The target is a carrier domain-containing protein from Flavobacteriaceae.

Target sequence: MQTETDTKTKVKNYIIESTFDDVEKIKDDTLIFEEGILDSMGLLFLIEFLQEEFNLTTSDEELVVENFQSINNIIAFIESKM

Starting nanobody, numbered sequentially along the chain: QVQLVESGGGMVQPGGSLRLSCAASGFTFSIYTMSWVRRAPGKGPEWVSTIRSGDGSTSYADSVKGRFTISRDNAKNTLYLQMNSLKPEDTALYYCTAMGNPELVKYVVDLVYWGQGTQVTVSS

Predicted starting complex, target first:
Amino acid sequence: MQTETDTKTKVKNYIIESTFDDVEKIKDDTLIFEEGILDSMGLLFLIEFLQEEFNLTTSDEELVVENFQSINNIIAFIESKM
Amino acid sequence: QVQLVESGGGMVQPGGSLRLSCAASGFTFSIYTMSWVRRAPGKGPEWVSTIRSGDGSTSYADSVKGRFTISRDNAKNTLYLQMNSLKPEDTALYYCTAMGNPELVKYVVDLVYWGQGTQVTVSS
Repeated sequence: MQTETDTKTKVKNYIIESTFDDVEKIKDDTLIFEEGILDSMGLLFLIEFLQEEFNLTTSDEELVVENFQSINNIIAFIESKM
Repeated sequence: QVQLVESGGGMVQPGGSLRLSCAASGFTFSIYTMSWVRRAPGKGPEWVSTIRSGDGSTSYADSVKGRFTISRDNAKNTLYLQMNSLKPEDTALYYCTAMGNPELVKYVVDLVYWGQGTQVTVSS
């Protein structure tokens, strides 16, 4: 069974590996786009990773940029789809 | 309607060169950051290169540095990728992309616009 901690670990590790920024800047509530951690292309690749890793089925209307602005938002989105 | 139309792909031997073009329409080309992304057979998308609006700064994936050069001609609404010293591992469908403004975009589908791609095949 996948736990909330396991989900958070996978998401955080992906973001850390996808950015050139300082790892210590990345907290659970850090605003990923506003702080420049990822750009629009980085978000697109993140979403592809999430869909494959967590086997998510999503519609275009569900993919709202605001749902991916922080690790906390991303985890909440993933859990709403599980 | 936003349109991105790639051209210039083809078949080439290792060590050869190709120049890809991307004709853009339906938006103000000069203020958009542009990128090339490629998809090799059986693999997911791989970022290749970006050229930013404004200062025109460029960046490249390590796998293509020193061999590929991205450029743009804002007067012609055209993005280019000069590809030299081509290797078999460069074989892929190459997409032109335009990055939308995150401050104005609500939906993920509007973050990045994609062309249809142009095939590059490097084979001995």

All structures and binding changes here are computed predictions, not measurements.

## Round 1

With Val105Thr/Leu111Ile in the binder's CDR3 loop, predicted binding drops. Leu111 originally rests against target Ser40, Leu43 and Val65, while Val105 only grazes target Val65. The variant cannot be placed reliably. Isoleucine branches nearer the backbone and may fit less well, but the two substitutions are not tested separately.

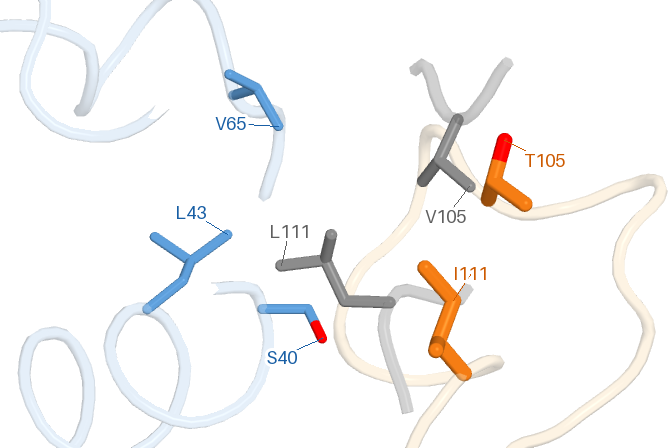
Val105Thr/Leu111Ile beside target Ser40, Leu43 and Val65, with old side chains gray, new ones orange and target residues blue. Only one of the repeated predictions is pictured each time, with dashes for its possible hydrogen bonds; some don't hold up in repeat predictions, and the text doesn't count them.

## Round 2

The expected effect of Leu111Phe on affinity is detrimental. No clear binding mode emerges, suggesting that the space between target Ser40, Leu43 and Val65 suits leucine better than a rigid aromatic ring. The starting design stays.

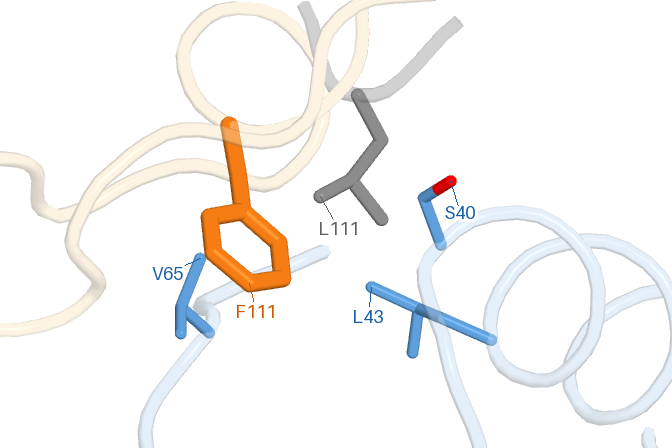
Leu111Phe with target Ser40, Leu43 and Val65.

## Round 3

Where Val109Leu is made, modelled affinity is about preserved. Either side chain lies against target Asp60, whose charged surface probably offers little to an extra carbon. The substitution is not kept.

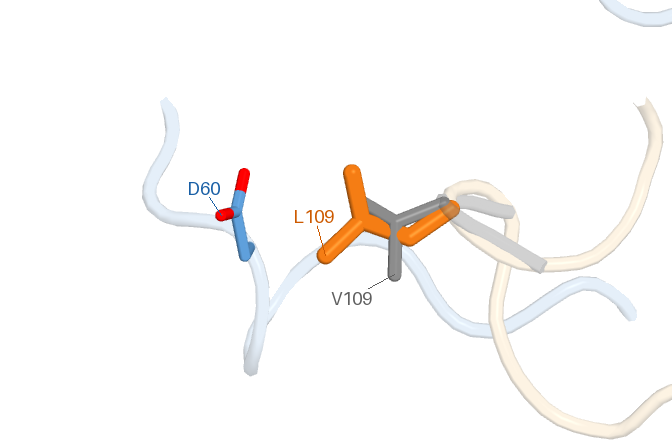
Val109Leu next to target Asp60.

## Round 4

Given Gly100Leu, predicted binding rises. Glycine at this CDR3 position only brushes target Ser40, whereas Leu100 hydrogen-bonds to it through the backbone. Leucine is less flexible than glycine, so it may help by holding the loop in a suitable shape. This becomes the best design so far.

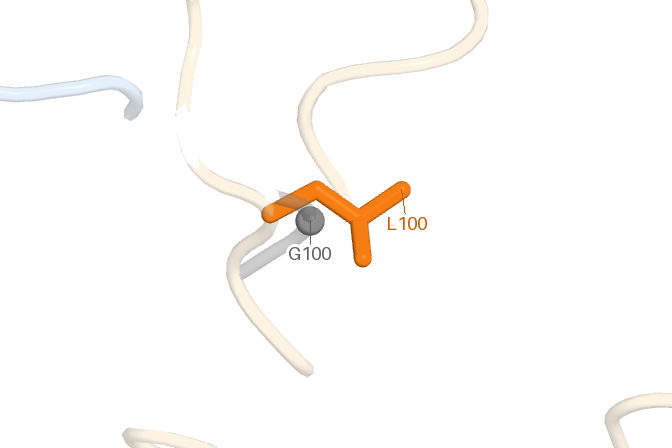
Gly100Leu, with no target residue close enough to draw.

## Round 5

The computed effect of Val112Gln on affinity is detrimental. Val112 in CDR3 sits against target Met41 and Leu44, and the variant has no dependable placement. A polar amide probably finds few hydrogen-bond partners among those nonpolar side chains, and valine stays.

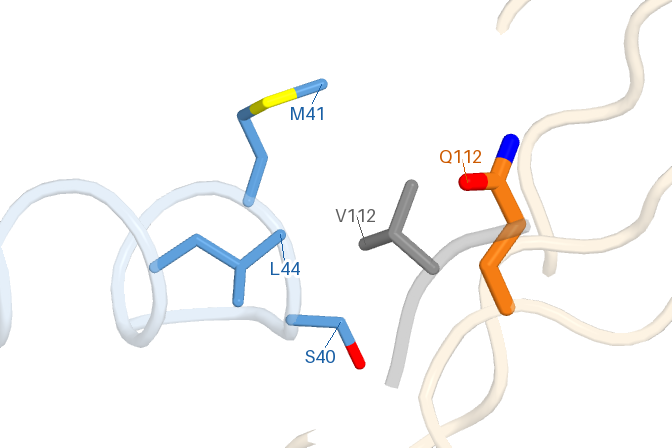
Val112Gln with target Ser40, Met41 and Leu44.

## Round 6

Where Met99Ser/Lys106Arg is made in CDR3, predicted affinity falls sharply, and the pair is discarded. Met99 covers target Asp39, Ser40 and Met41, while Lys106 forms a backbone-to-backbone hydrogen bond with target Val65. The new contacts are uncertain. Arginine could in principle keep that bond, so losing methionine's long side chain is the likelier cause, though unproven.

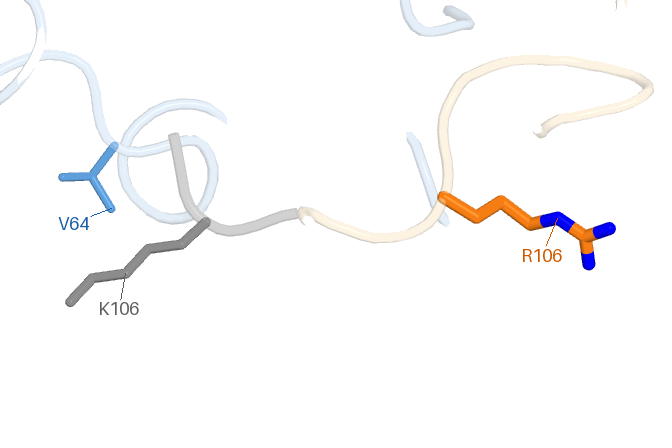
Lys106Arg near target Val64, with the variant laid onto the earlier design's pose.

## Round 7

With Tyr107Met/Leu111Phe, modelled binding drops steeply, leaving the best design so far unchanged. Tyr107 leans on target Glu61 and Val64, and Leu111 on target Ser40, Leu43, Leu44 and Val65. The variant yields no trustworthy complex. Leu111Phe is already unfavorable alone, and removing the tyrosine ring may add to the cost.

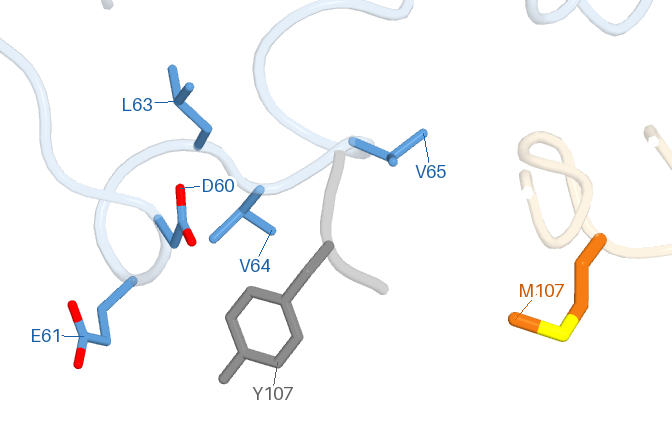
Tyr107Met overlaid on the earlier pose, with target Asp60, Glu61, Leu63, Val64 and Val65.

## Round 8

The expected effect of Lys106Pro on affinity is strongly detrimental, so lysine stays. The variant's position on the target is unresolved. Proline lacks a backbone amide hydrogen and restricts the chain's shape, and either feature could disrupt the backbone pairing with target Val65.

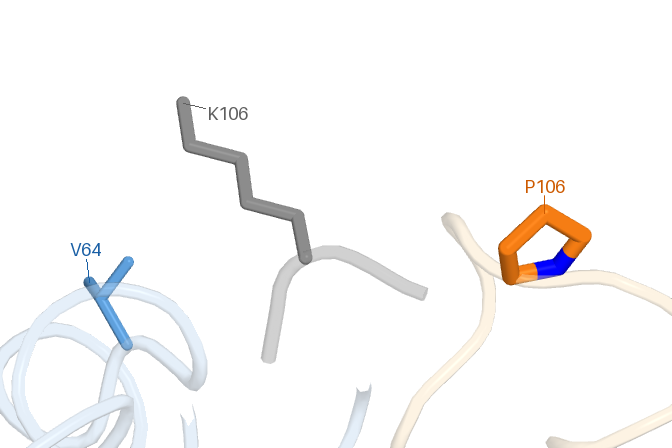
Lys106Pro overlaid on the earlier pose, near target Val64.

## Round 9

Where Glu103Lys is made, predicted affinity is roughly preserved. Glu103 in CDR3 lies near the likewise negative target Glu34, and Lys103 settles against that residue. Since reversing the charge brings no clear gain, the repulsion seems to matter little. The substitution is not carried forward.

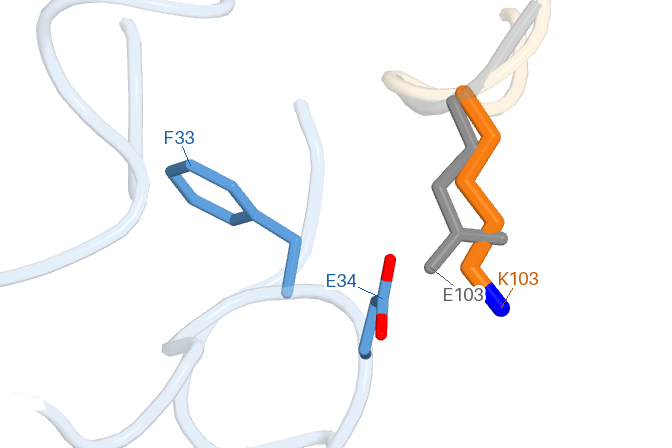
Glu103Lys beside target Phe33 and Glu34.

## Round 10

Given Val108Ile/Val109Ser, computed binding stays about level, and both valines are retained. Val108 nestles among target Ile47, Leu63, Val65 and Phe68 and pairs its backbone with that of Leu63. Ile108 keeps all this and also reaches target Leu43 and Val64, while Ser109 loses the contact with target Asp60. The changes may cancel, or each may matter little.

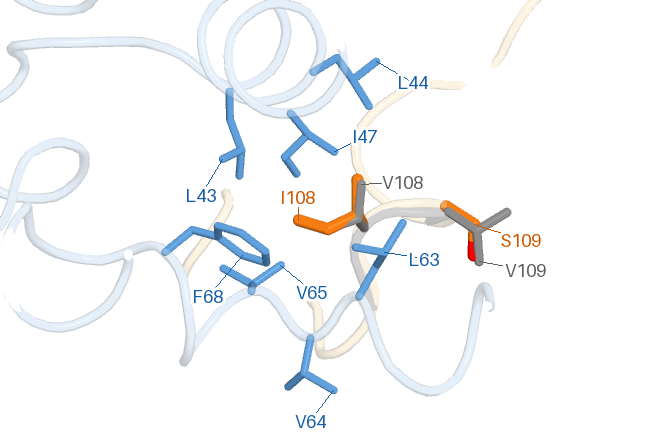
Val108Ile/Val109Ser with target Leu43, Leu44, Ile47, Leu63, Val64, Val65 and Phe68.

## Round 11

The predicted effect of Met99Ser/Val105Gly on affinity is severely detrimental, and neither substitution is kept. Met99 spans target Asp39, Ser40 and Met41, and Val105 skims target Val65, but the variant finds no settled arrangement. Another large loss involving Met99Ser points toward methionine's importance, although glycine could also loosen the loop.

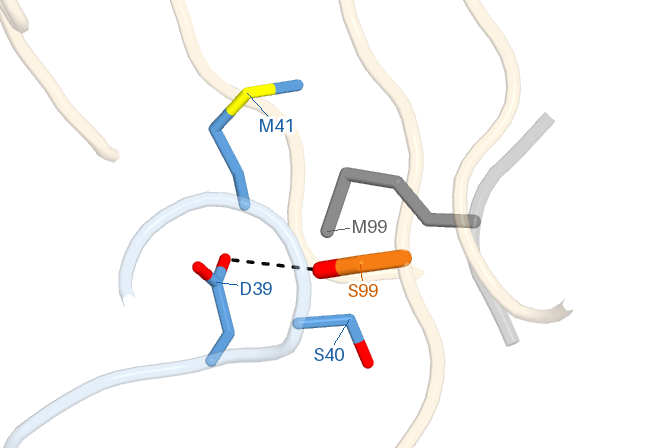
Met99Ser with target Asp39, Ser40 and Met41.

## Round 12

Where Glu103Leu/Val112Phe is made, modelled affinity climbs. Leu103 replaces the like-charge encounter with packing against target Phe33 and Glu34. Phe112 keeps valine's contacts with target Met41 and Leu44 and also meets Ser40.

Elsewhere, binder Trp47 gains contact with target Met41 as binder Thr97 loses it, and Arg52 in CDR2 forms a salt bridge with target Asp39. Fuller nonpolar packing plausibly explains the gain, but neither substitution can be credited alone. Both join Gly100Leu in the best design so far.

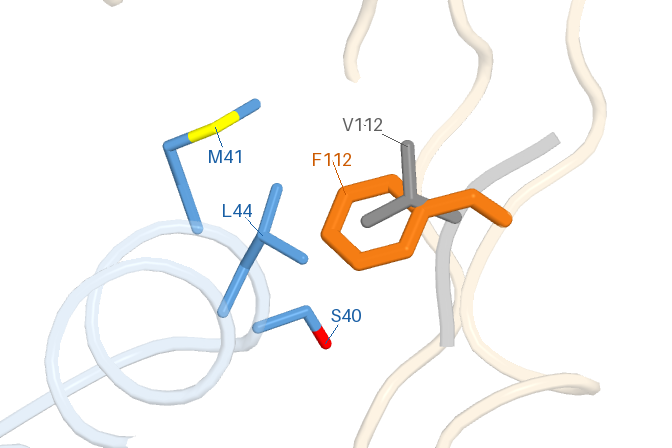
Val112Phe with target Ser40, Met41 and Leu44.

## Round 13

With Asn101Met, predicted binding drops heavily, so asparagine stays. Asn101 makes only glancing contact with target Ser40, and the variant cannot be positioned with confidence. So slight a contact does not explain the loss; asparagine may instead support the shape of CDR3.

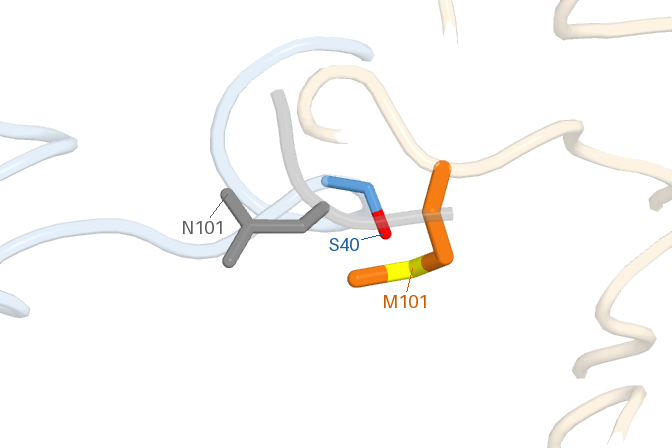
Asn101Met near target Ser40.

## Round 14

The expected effect of Arg52His/Pro102Leu on affinity is strongly detrimental. Arg52 supplies the salt bridge to target Asp39, and Pro102 in CDR3 fits against target Phe33 and Ser40. No reliable new contacts emerge. Shorter, mostly neutral histidine probably cannot sustain the bridge, while leucine gives up proline's rigidity. Either could be responsible, and both are dropped.

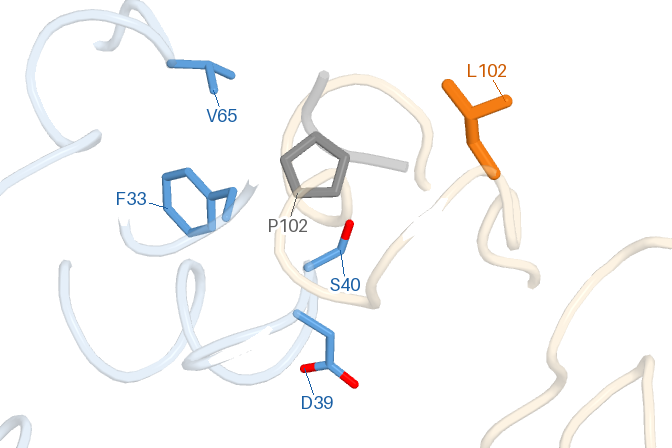
Pro102Leu overlaid on the earlier pose, with target Phe33, Asp39, Ser40 and Val65.

## Round 15

Where Ser35Arg/Phe112Tyr is made, computed affinity plunges, and the pair is set aside. Ser35 in CDR1 just reaches target Met41, while Phe112 covers target Ser40, Met41 and Leu44. The variant's binding mode is unclear, but a bulky charge or an added hydroxyl may be hard to bury at this largely nonpolar patch.

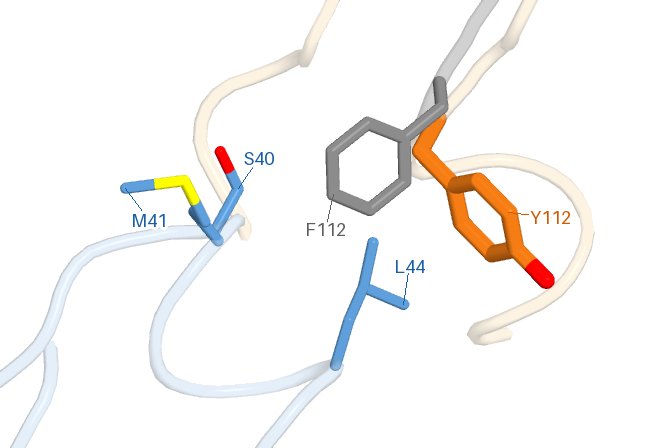
Phe112Tyr with target Ser40, Met41 and Leu44.

## Round 16

Given Met99Glu/Phe112Val, predicted binding drops sharply, and the best design so far stands. Glu99 keeps methionine's contact with target Met41 and touches Ser40, but brings a negative charge close to target Asp39. Val112 still meets target Met41 and Leu44 but loses Ser40.

In the binder's framework, Trp47 loses target Met41 and Trp114 loses target Leu44, which binder Leu111 now touches. Repulsion and thinner packing may both contribute.

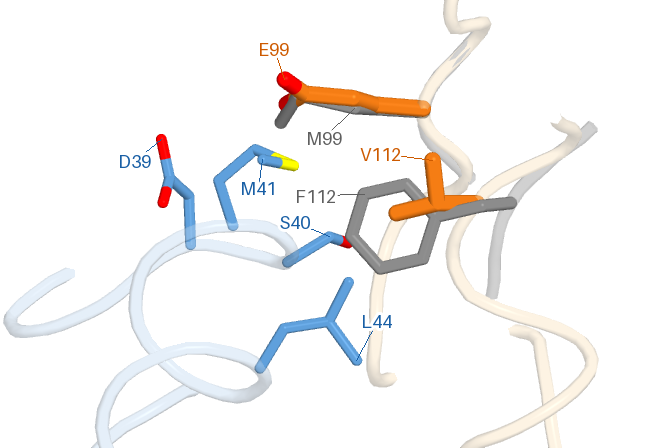
Met99Glu/Phe112Val with target Asp39, Ser40, Met41 and Leu44.

## Round 17

The modelled effect of Thr33Asp/Leu104Glu on affinity is beneficial, and both substitutions are kept. Neither position 33 in CDR1 nor position 104 in CDR3 holds a steady contact with the target, before or after, so the contacts do not explain the gain.

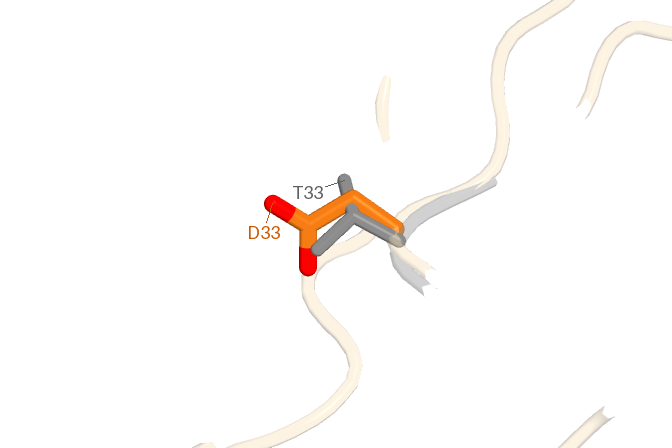
Thr33Asp, with no target residue close enough to draw.

## The final design

The overall best carries Thr33Asp/Gly100Leu/Glu103Leu/Leu104Glu/Val112Phe. Its predicted binding is far better than that of the starting design, and its interface is modelled with confidence.

Final sequence: QVQLVESGGGMVQPGGSLRLSCAASGFTFSIYDMSWVRRAPGKGPEWVSTIRSGDGSTSYADSVKGRFTISRDNAKNTLYLQMNSLKPEDTALYYCTAMLNPLEVKYVVDLFYWGQGTQVTVSS

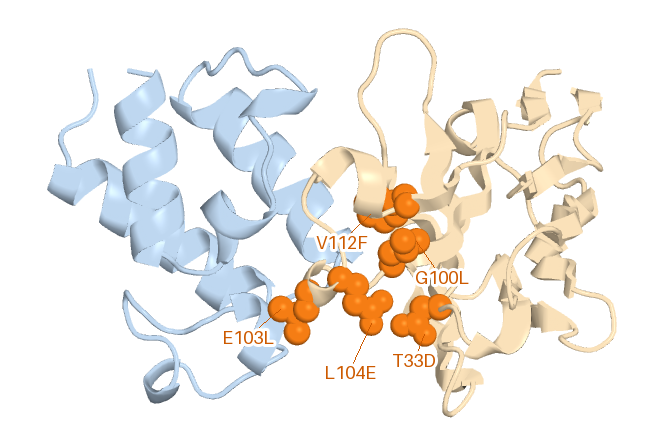
The whole final complex, with the target pale blue, the binder pale orange and side chains that differ from the start as orange spheres.

## What this target wants

The predictions favor nonpolar cover over target Ser40, Met41, Leu43 and Leu44, supplied by binder Met99, Leu111 and Phe112. Framework residues Val37, Pro45, Trp47 and Trp114 extend that cover across target Met41, Leu44 and Phe45. Binder Pro102 and Leu103 meet target Phe33, and positively charged binder Arg52 pairs with target Asp39.

They also favor a CDR3 backbone able to hydrogen-bond from Leu100 to target Ser40, from Lys106 to target Val65 and from Val108 to target Leu63, with binder Tyr107 lying alongside. Binder position 108 suits a branched aliphatic side chain, and position 109 appears tolerant. Acidic residues at binder positions 33 and 104 are favored as a pair, for unclear reasons.

On the binder, the predictions argue directly against proline at 106, phenylalanine at 111, glutamine at 112 and methionine at 101. Paired substitutions suggest, less firmly, avoiding small or acidic residues at 99, the loss of Arg52 or Pro102, and added charge or polarity around target Met41.